Biochemist: Which surface of the target does the binder cover?

Structural biologist: A mostly helical face of a MarR-family DNA-binding transcriptional regulator from Pontibacter, with exposed hydrophobic and amide side chains flanked by basic ones. All structures and outcomes here are computed, not measured.

Biochemist: The target sequence is MRIEDEIQQKDFKDDHRRMVVNLLFTNNWLNQQFIPFFKQFGLTLQQHNVLSIVRGQQPKPVCFGEVQERMVDRNSNVTRLVDKLIEKGYVTRDICQANRRMIELRLTPKGTELLSQIDEQMPTFFHRFHNLTQEEAVLVSKLLDKLRG

The starting 68-residue minibinder is MTEGERAWDDFLAANAELQAAQQAAMSDDDSDVTDEILKRLYRKFIKATKRARKVNFGEPNWKTPEDQ

Here is the predicted structure of the unmutated complex.
């Protein structure tokens, strides 16, 4: 079989598979960017996600079930993540007054300050994605939503 | 097993290995996954990706960052 025949056959059939490979690659590339960014603050990406969820509900405290539902990665071990954040002094937990079997989570002042420091550096970190124009970023978001249906 | 099938299997295996390491690093700051391990697995994944693209998809009509 000549190389031209192989190339033509693959090009005609594989643009959707090429797209899937590119999505997997891009996800892994994103993770390679985010891991060191949060590590400089002594956090994992998932620990930061928990802090963001707790902050987003303020002034209301947040229950464990609400954190689990709102995690970007739905398979996260929220109990373990919260225990680490309590150990680091960023979150407290209390028994819910309305339901004593439920746990309420709140940010400490130290946790609030850490999130503020991260927020200050977030625009600089996101500048690396400005290879795409705003219009292109909007289009990619629309196409990714369309892909999932 | 064809070369295309082997390249695809190697890509999937490299992806799974890198994903497991990244998930550990993103979820557990006590994990054994170091920056050096992540860099090594990422380079292995890049190499497997380039091979799978070349064997299974042909060259795209645009330049990819991984080729630089």
């Amino acid at each position: 079989m000549r190389i031209e025949d192989e190339i033509q056959q693959k090009d005609f059939k594989d643009d959707h598979r090429r797209m899937v490979v590119n999505l997997l690659f891009t996800n892994n590339w994103l993770n390679q960017q985010f891991i060191p960014f949060f590590k400089q603050f002594g956090l994992t990406l998932q620990q930061h996600n928990v802090l963001s969820i707790v902050r987003g509900q303020q002034p209301k405290p947040v229950c464990f079930g609400e954190v689990q539902e709102r995690m970007v990665d739905r398979n996260s071990n929220v109990t373990r993540l919260v225990d680490k954040l309590i150990e680091k002094g960023y979150v407290t937990r209390d028994i819910c007054q309305a339901n004593r079997r439920m746990i309420e989570l709140r940010l400490t002042p130290k946790g609030t300050e850490l999130l503020s420091q991260i927020d200050e550096q977030m625009p600089t970190f996101f500048h690396r994605f400005h290879n795409l124009t705003q219009e292109e970023a909007v289009l990619v978001s629309k196409l990714l939503d369309k892909l999932r249906g | 097993m064809t070369e295309g099938e082997r390249a695809w299997d190697d890509f999937l295996a490299a992806n799974a290995e890198l994903q497991a390491a990244q998930q550990a690093a993103m979820s557990d700051d006590d994990s054994d996954v170091t920056d050096e391990i992540l860099k090594r697995l990422y380079r292995k994944f890049i190499k497997a990706t380039k091979r799978a693209r070349k064997v299974n998809f042909g060259e795209p009509n645009w330049k990819t960052p991984e080729d630089q």

Does the binder substitution F11->R tend to improve or spoil binding?

Structural biologist: It is predicted to spoil it badly. F11, on the binder's first helix, rests against target V21 and L24. With arginine, no reliable pose emerges, probably because a charge suits that greasy patch poorly.

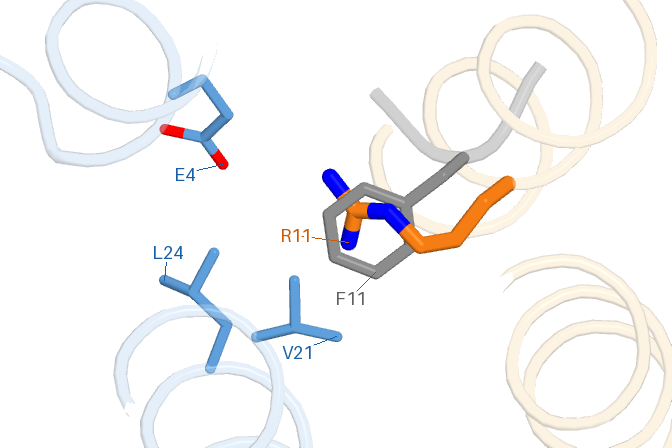
F11->R beside target E4, V21 and L24, with the old side chain gray, the new orange and target residues blue. Dashes in these pictures mark polar contacts in a single prediction; the description keeps to bonds found in a majority of the models.

Biochemist: What happens with Q22->I/F45->L?

Structural biologist: Predicted binding falls sharply. Q22 hydrogen-bonds to target N31, Q32 and the N28 backbone, while F45, on the second helix, lies against target F25 and N28. Isoleucine cannot make those bonds and leucine is smaller, but the complex is too uncertain to apportion blame.

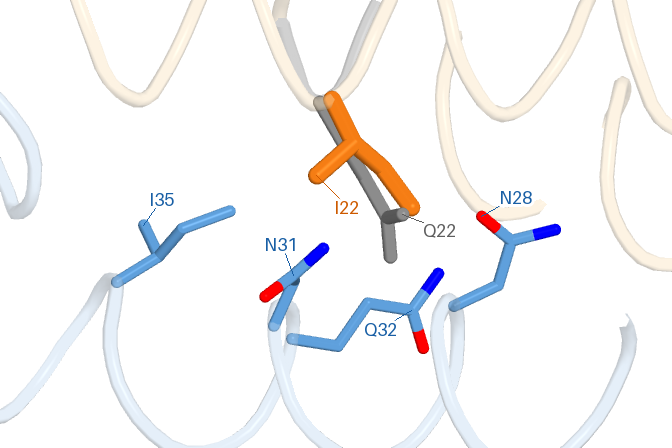
Q22->I with target N28, N31, Q32 and I35.

Biochemist: Is D29->P/R53->Y good or bad for binding?

Structural biologist: Bad, by prediction. In the loop between the helices, proline gives up salt bridges to target K84 and K88 and merely leans on K84. Tyrosine trades a hydrogen bond to target N22 for contact with R18, which loses its bonds to the binder backbone. Either substitution could be responsible.

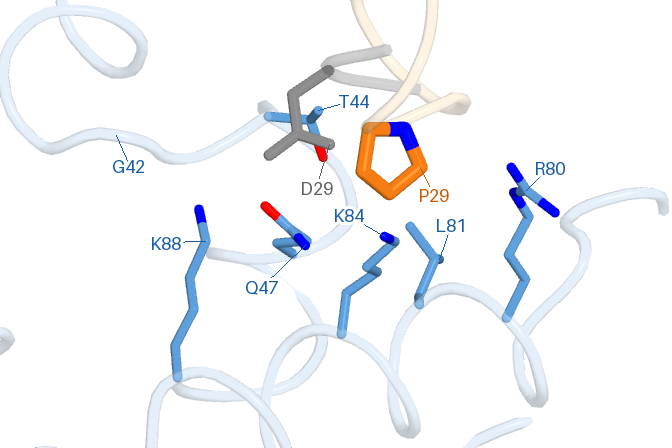
D29->P near target Q47, K84 and K88.

Biochemist: Gain, loss or no change from M26->F/E66->M?

Structural biologist: A large predicted loss. M26 nestles among target N31, I35 and L45, its backbone bonding to T44, L45 and Q46; E66, in the tail, touches target F25. The variant has no dependable placement. A rigid ring may not fit methionine's niche, though E66->M could also contribute.

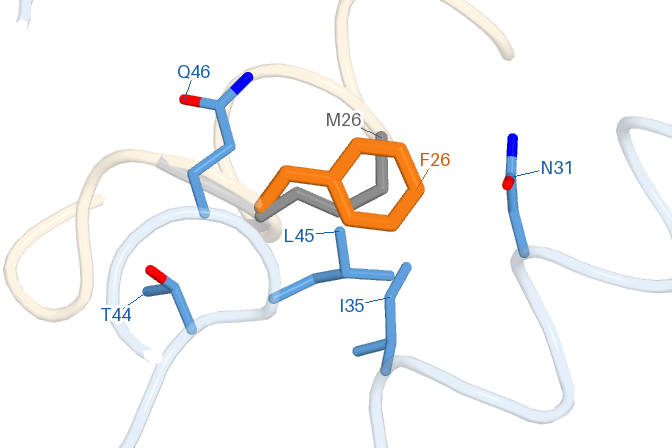
M26->F among target N31, I35, T44, L45 and Q46.

Biochemist: Does F11->L/S27->T help or hurt?

Structural biologist: It is expected to hurt. Leucine keeps target V21 but no longer reaches L24. Threonine settles against target Q46, which serine only grazes. Thinner coverage of the hydrophobic patch may outweigh that addition.

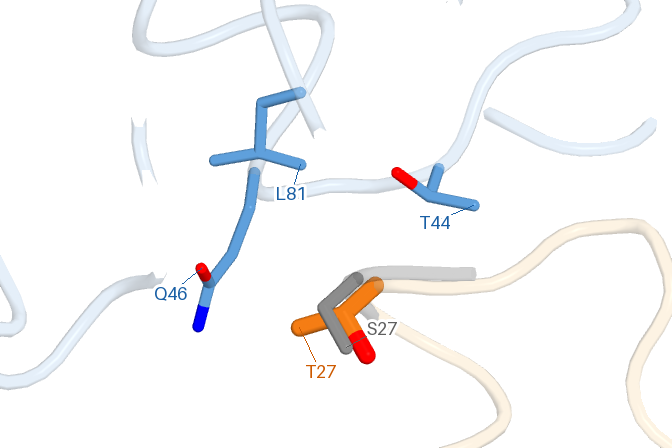
S27->T near target T44, Q46 and L81.

Biochemist: What becomes of binding with R53->M?

Structural biologist: It likely goes up. The hydrogen bond to target N22 goes, and methionine lies against target R18 and V21. R18 exchanges its bonds to the binder backbone for a salt bridge with E59, and binder W62 and T64 meet target F25. A flexible, uncharged chain plausibly suits a spot beside a target arginine. This variant becomes the reference, the design to build on and compare against.

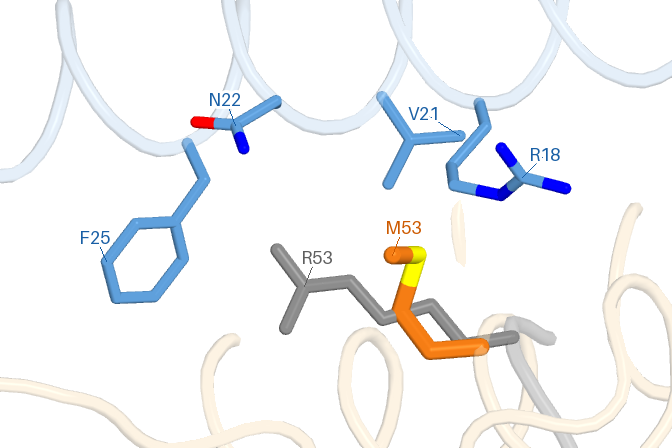
R53->M with target R18, V21, N22 and F25.

Biochemist: Is P65->D favorable or unfavorable?

Structural biologist: Unfavorable; modelled affinity drops. This tail proline rests on target W29, which aspartate hardly reaches, and binder F57 loses target V21. Proline probably offers a better nonpolar surface and steadies the tail.

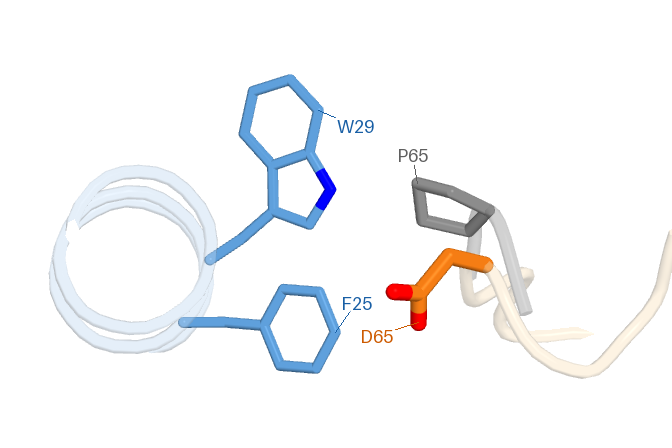
P65->D near target F25 and W29.

Biochemist: Gain, loss or neither from D29->E/F57->I?

Structural biologist: A heavy loss, as computed. Glutamate keeps target Q47 and K88 and adds a salt bridge to K84. Isoleucine, ending the second helix, keeps target R17 and R18 but misses V21, and binder E59 and P65 lose their contacts. I suspect the missing ring, though neither substitution is isolated.

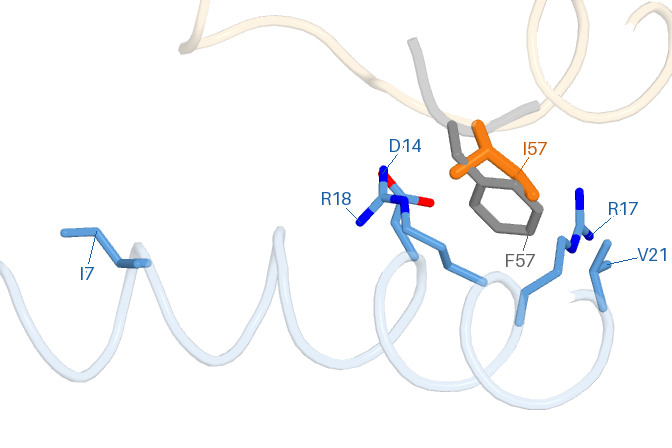
F57->I near target D14, R17, R18 and V21.

Biochemist: Does V55->K/W62->Y tend to strengthen or weaken binding?

Structural biologist: The prediction is much weaker binding. Neither residue at 55 makes lasting contact. Tyrosine loses tryptophan's hold on target F25, and binder E59, T64 and P65 also let go, suggesting that the tail disengages as a unit.

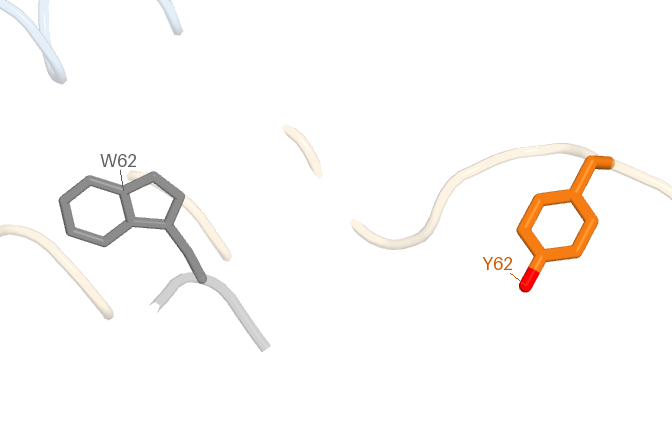
W62->Y, with the old binder laid onto the new pose and no target residue close enough to draw.

Biochemist: What happens in the N15->M/A25->G variant?

Structural biologist: Binding likely drops steeply. Methionine swaps a hydrogen bond to target N28 for contact with L24, while glycine scarcely reaches target I35, which alanine touches. Glycine may also loosen the first helix.

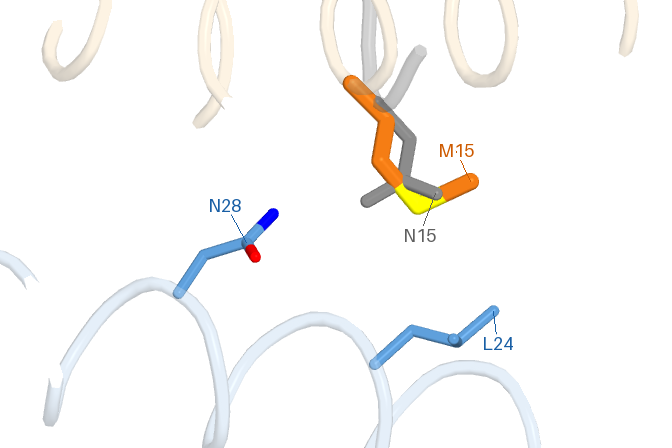
N15->M with target L24 and N28.

Biochemist: And F11->Y, good or bad?

Structural biologist: Bad; expected affinity falls. Tyrosine only brushes target V21 and L24, and binder T49 loses target F25. Even an added hydroxyl seems unwelcome on this nonpolar patch.

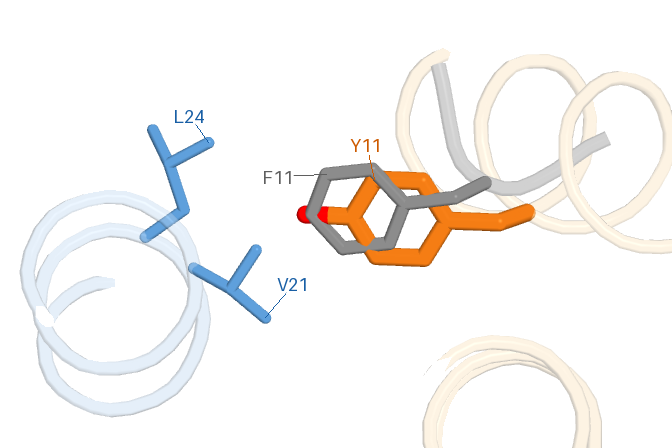
F11->Y beside target V21 and L24.

Biochemist: Gain, loss or no change from F45->Y?

Structural biologist: A large computed loss. Tyrosine keeps target F25 and N28 and adds hydrogen bonds to N28 and the F25 backbone, while binder T49 loses F25. The contacts don't readily explain so big a drop; burying a hydroxyl may cost more than its bonds repay.

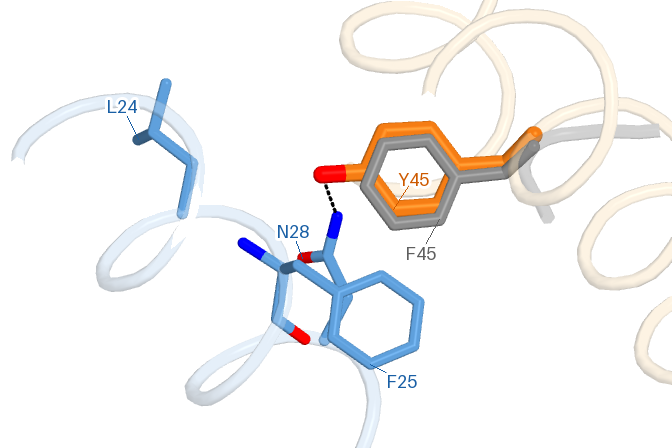
F45->Y with target L24, F25 and N28.

Biochemist: Does I46->T/A52->V improve or spoil binding?

Structural biologist: It is predicted to improve it. On the second helix, threonine retains isoleucine's contact with target F25, and valine reaches target V21, where alanine has no steady partner. Binder M53 gains target N22, and the L38 backbone bonds to target Q32. Fuller coverage of V21 is a plausible reason, but neither substitution earns sole credit. This is the new reference.

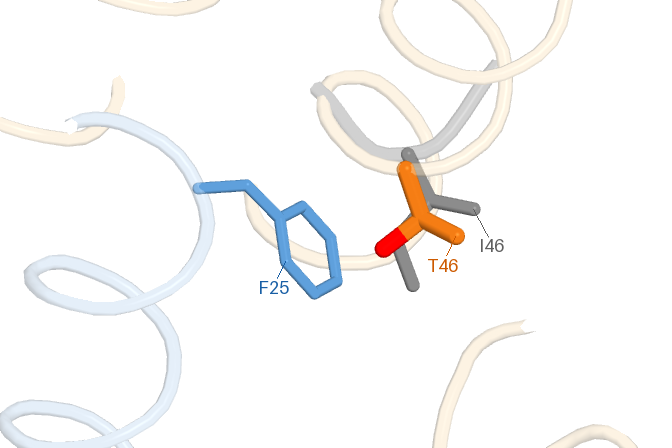
I46->T beside target F25.

Biochemist: What does N15->Y/Q22->S do?

Structural biologist: Binding likely goes down. Tyrosine lies on target L24 and N28 without asparagine's hydrogen bond. Of glutamine's partners, the shorter serine keeps only target Q32, and binder Q19 also loses its bond to N28. The polar network appears to unravel.

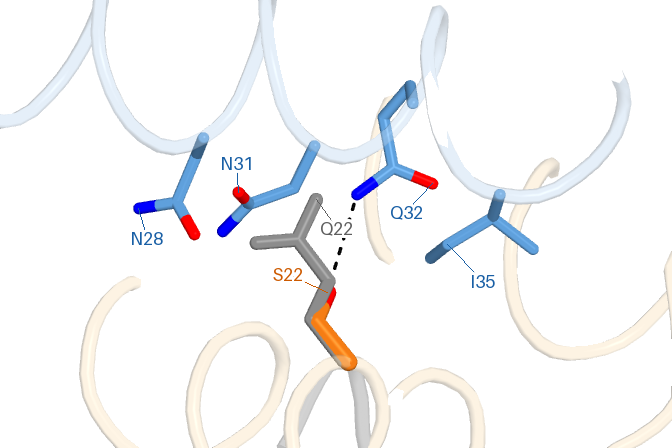
Q22->S near target N28, N31, Q32 and I35.

Biochemist: Is Y42->I helpful or harmful?

Structural biologist: Harmful to predicted affinity. Tyrosine spans target F25, W29 and Q32, whereas isoleucine reaches only Q32, and nearby binder L38 loses its contacts. This aromatic stretch seems to need a broad ring.

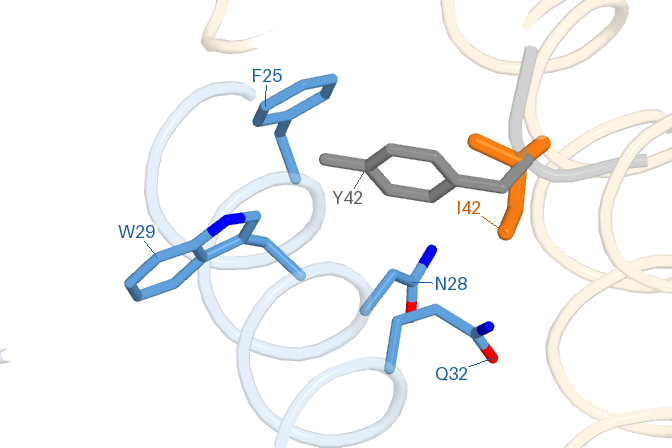
Y42->I near target F25, N28, W29 and Q32.

Biochemist: Gain, loss or neither from A25->L?

Structural biologist: No real change is predicted. Leucine touches target I35 as alanine does, while binder L38 leaves I35 and rests against target Q32 instead of bonding to it. The bulk may simply redistribute the packing, and the reference keeps alanine.

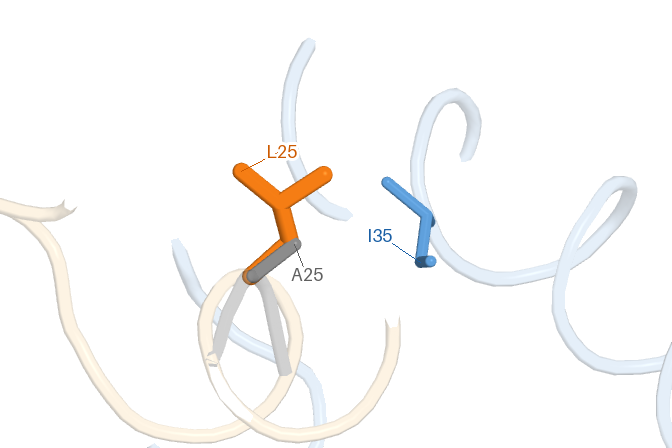
A25->L beside target I35.

Biochemist: Does L38->W/T46->I help or hurt?

Structural biologist: It hurts greatly in the prediction. Tryptophan covers target Q32 and I35, but the backbone bond to Q32 disappears. The restored isoleucine still meets target F25, while binder M53 and F57 lose target N22 and D14. Tryptophan may nudge the helix aside, though reverting 46 could matter too.

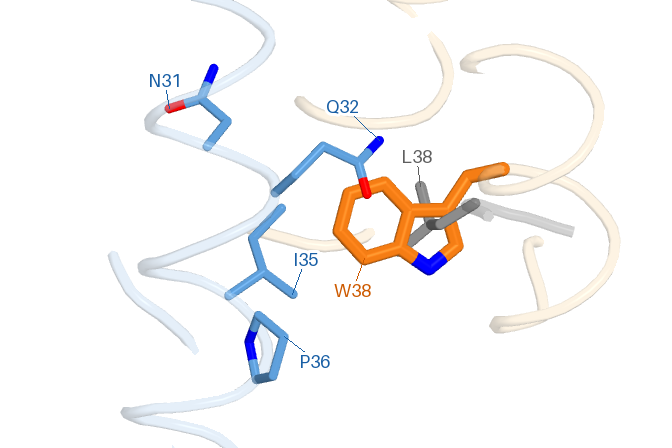
L38->W near target N31, Q32, I35 and P36.

Biochemist: Which design comes out best?

Structural biologist: The one carrying I46->T/A52->V/R53->M, with a confidently modelled interface and far better predicted binding than the start.

Its sequence is MTEGERAWDDFLAANAELQAAQQAAMSDDDSDVTDEILKRLYRKFTKATKRVMKVNFGEPNWKTPEDQ

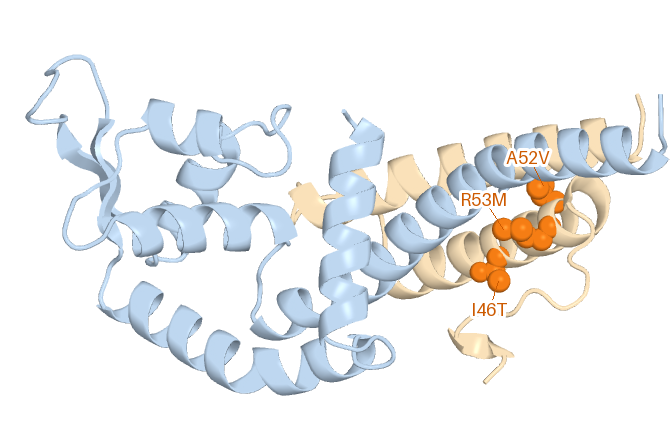
The final complex, with the target pale blue, the binder pale orange and side chains differing from the start as orange spheres.

Biochemist: So what does this target want from a binder?

Structural biologist: The predictions favor close nonpolar coverage of target V21, L24, F25 and W29. That means phenylalanine at binder 11 and 45, tyrosine at 42, methionine at 53 and proline at 65. Variants with several substitutions suggest, less firmly, keeping F57, W62, M26 and L38, and pairing T46 with V52.

Target N28, N31 and Q32 appear to want amide partners at binder 15, 19 and 22. Binder 25 accepts alanine or leucine against target I35. Acidic residues at binder 28 to 30, 35 and 59 complement the target's basic rim.

The predictions discourage charge at binder 11 or 65, hydroxyls on the rings at 11 and 45, and replacing interface aromatics with smaller side chains. An extra hydrogen bond or salt bridge is no guarantee of better predicted binding.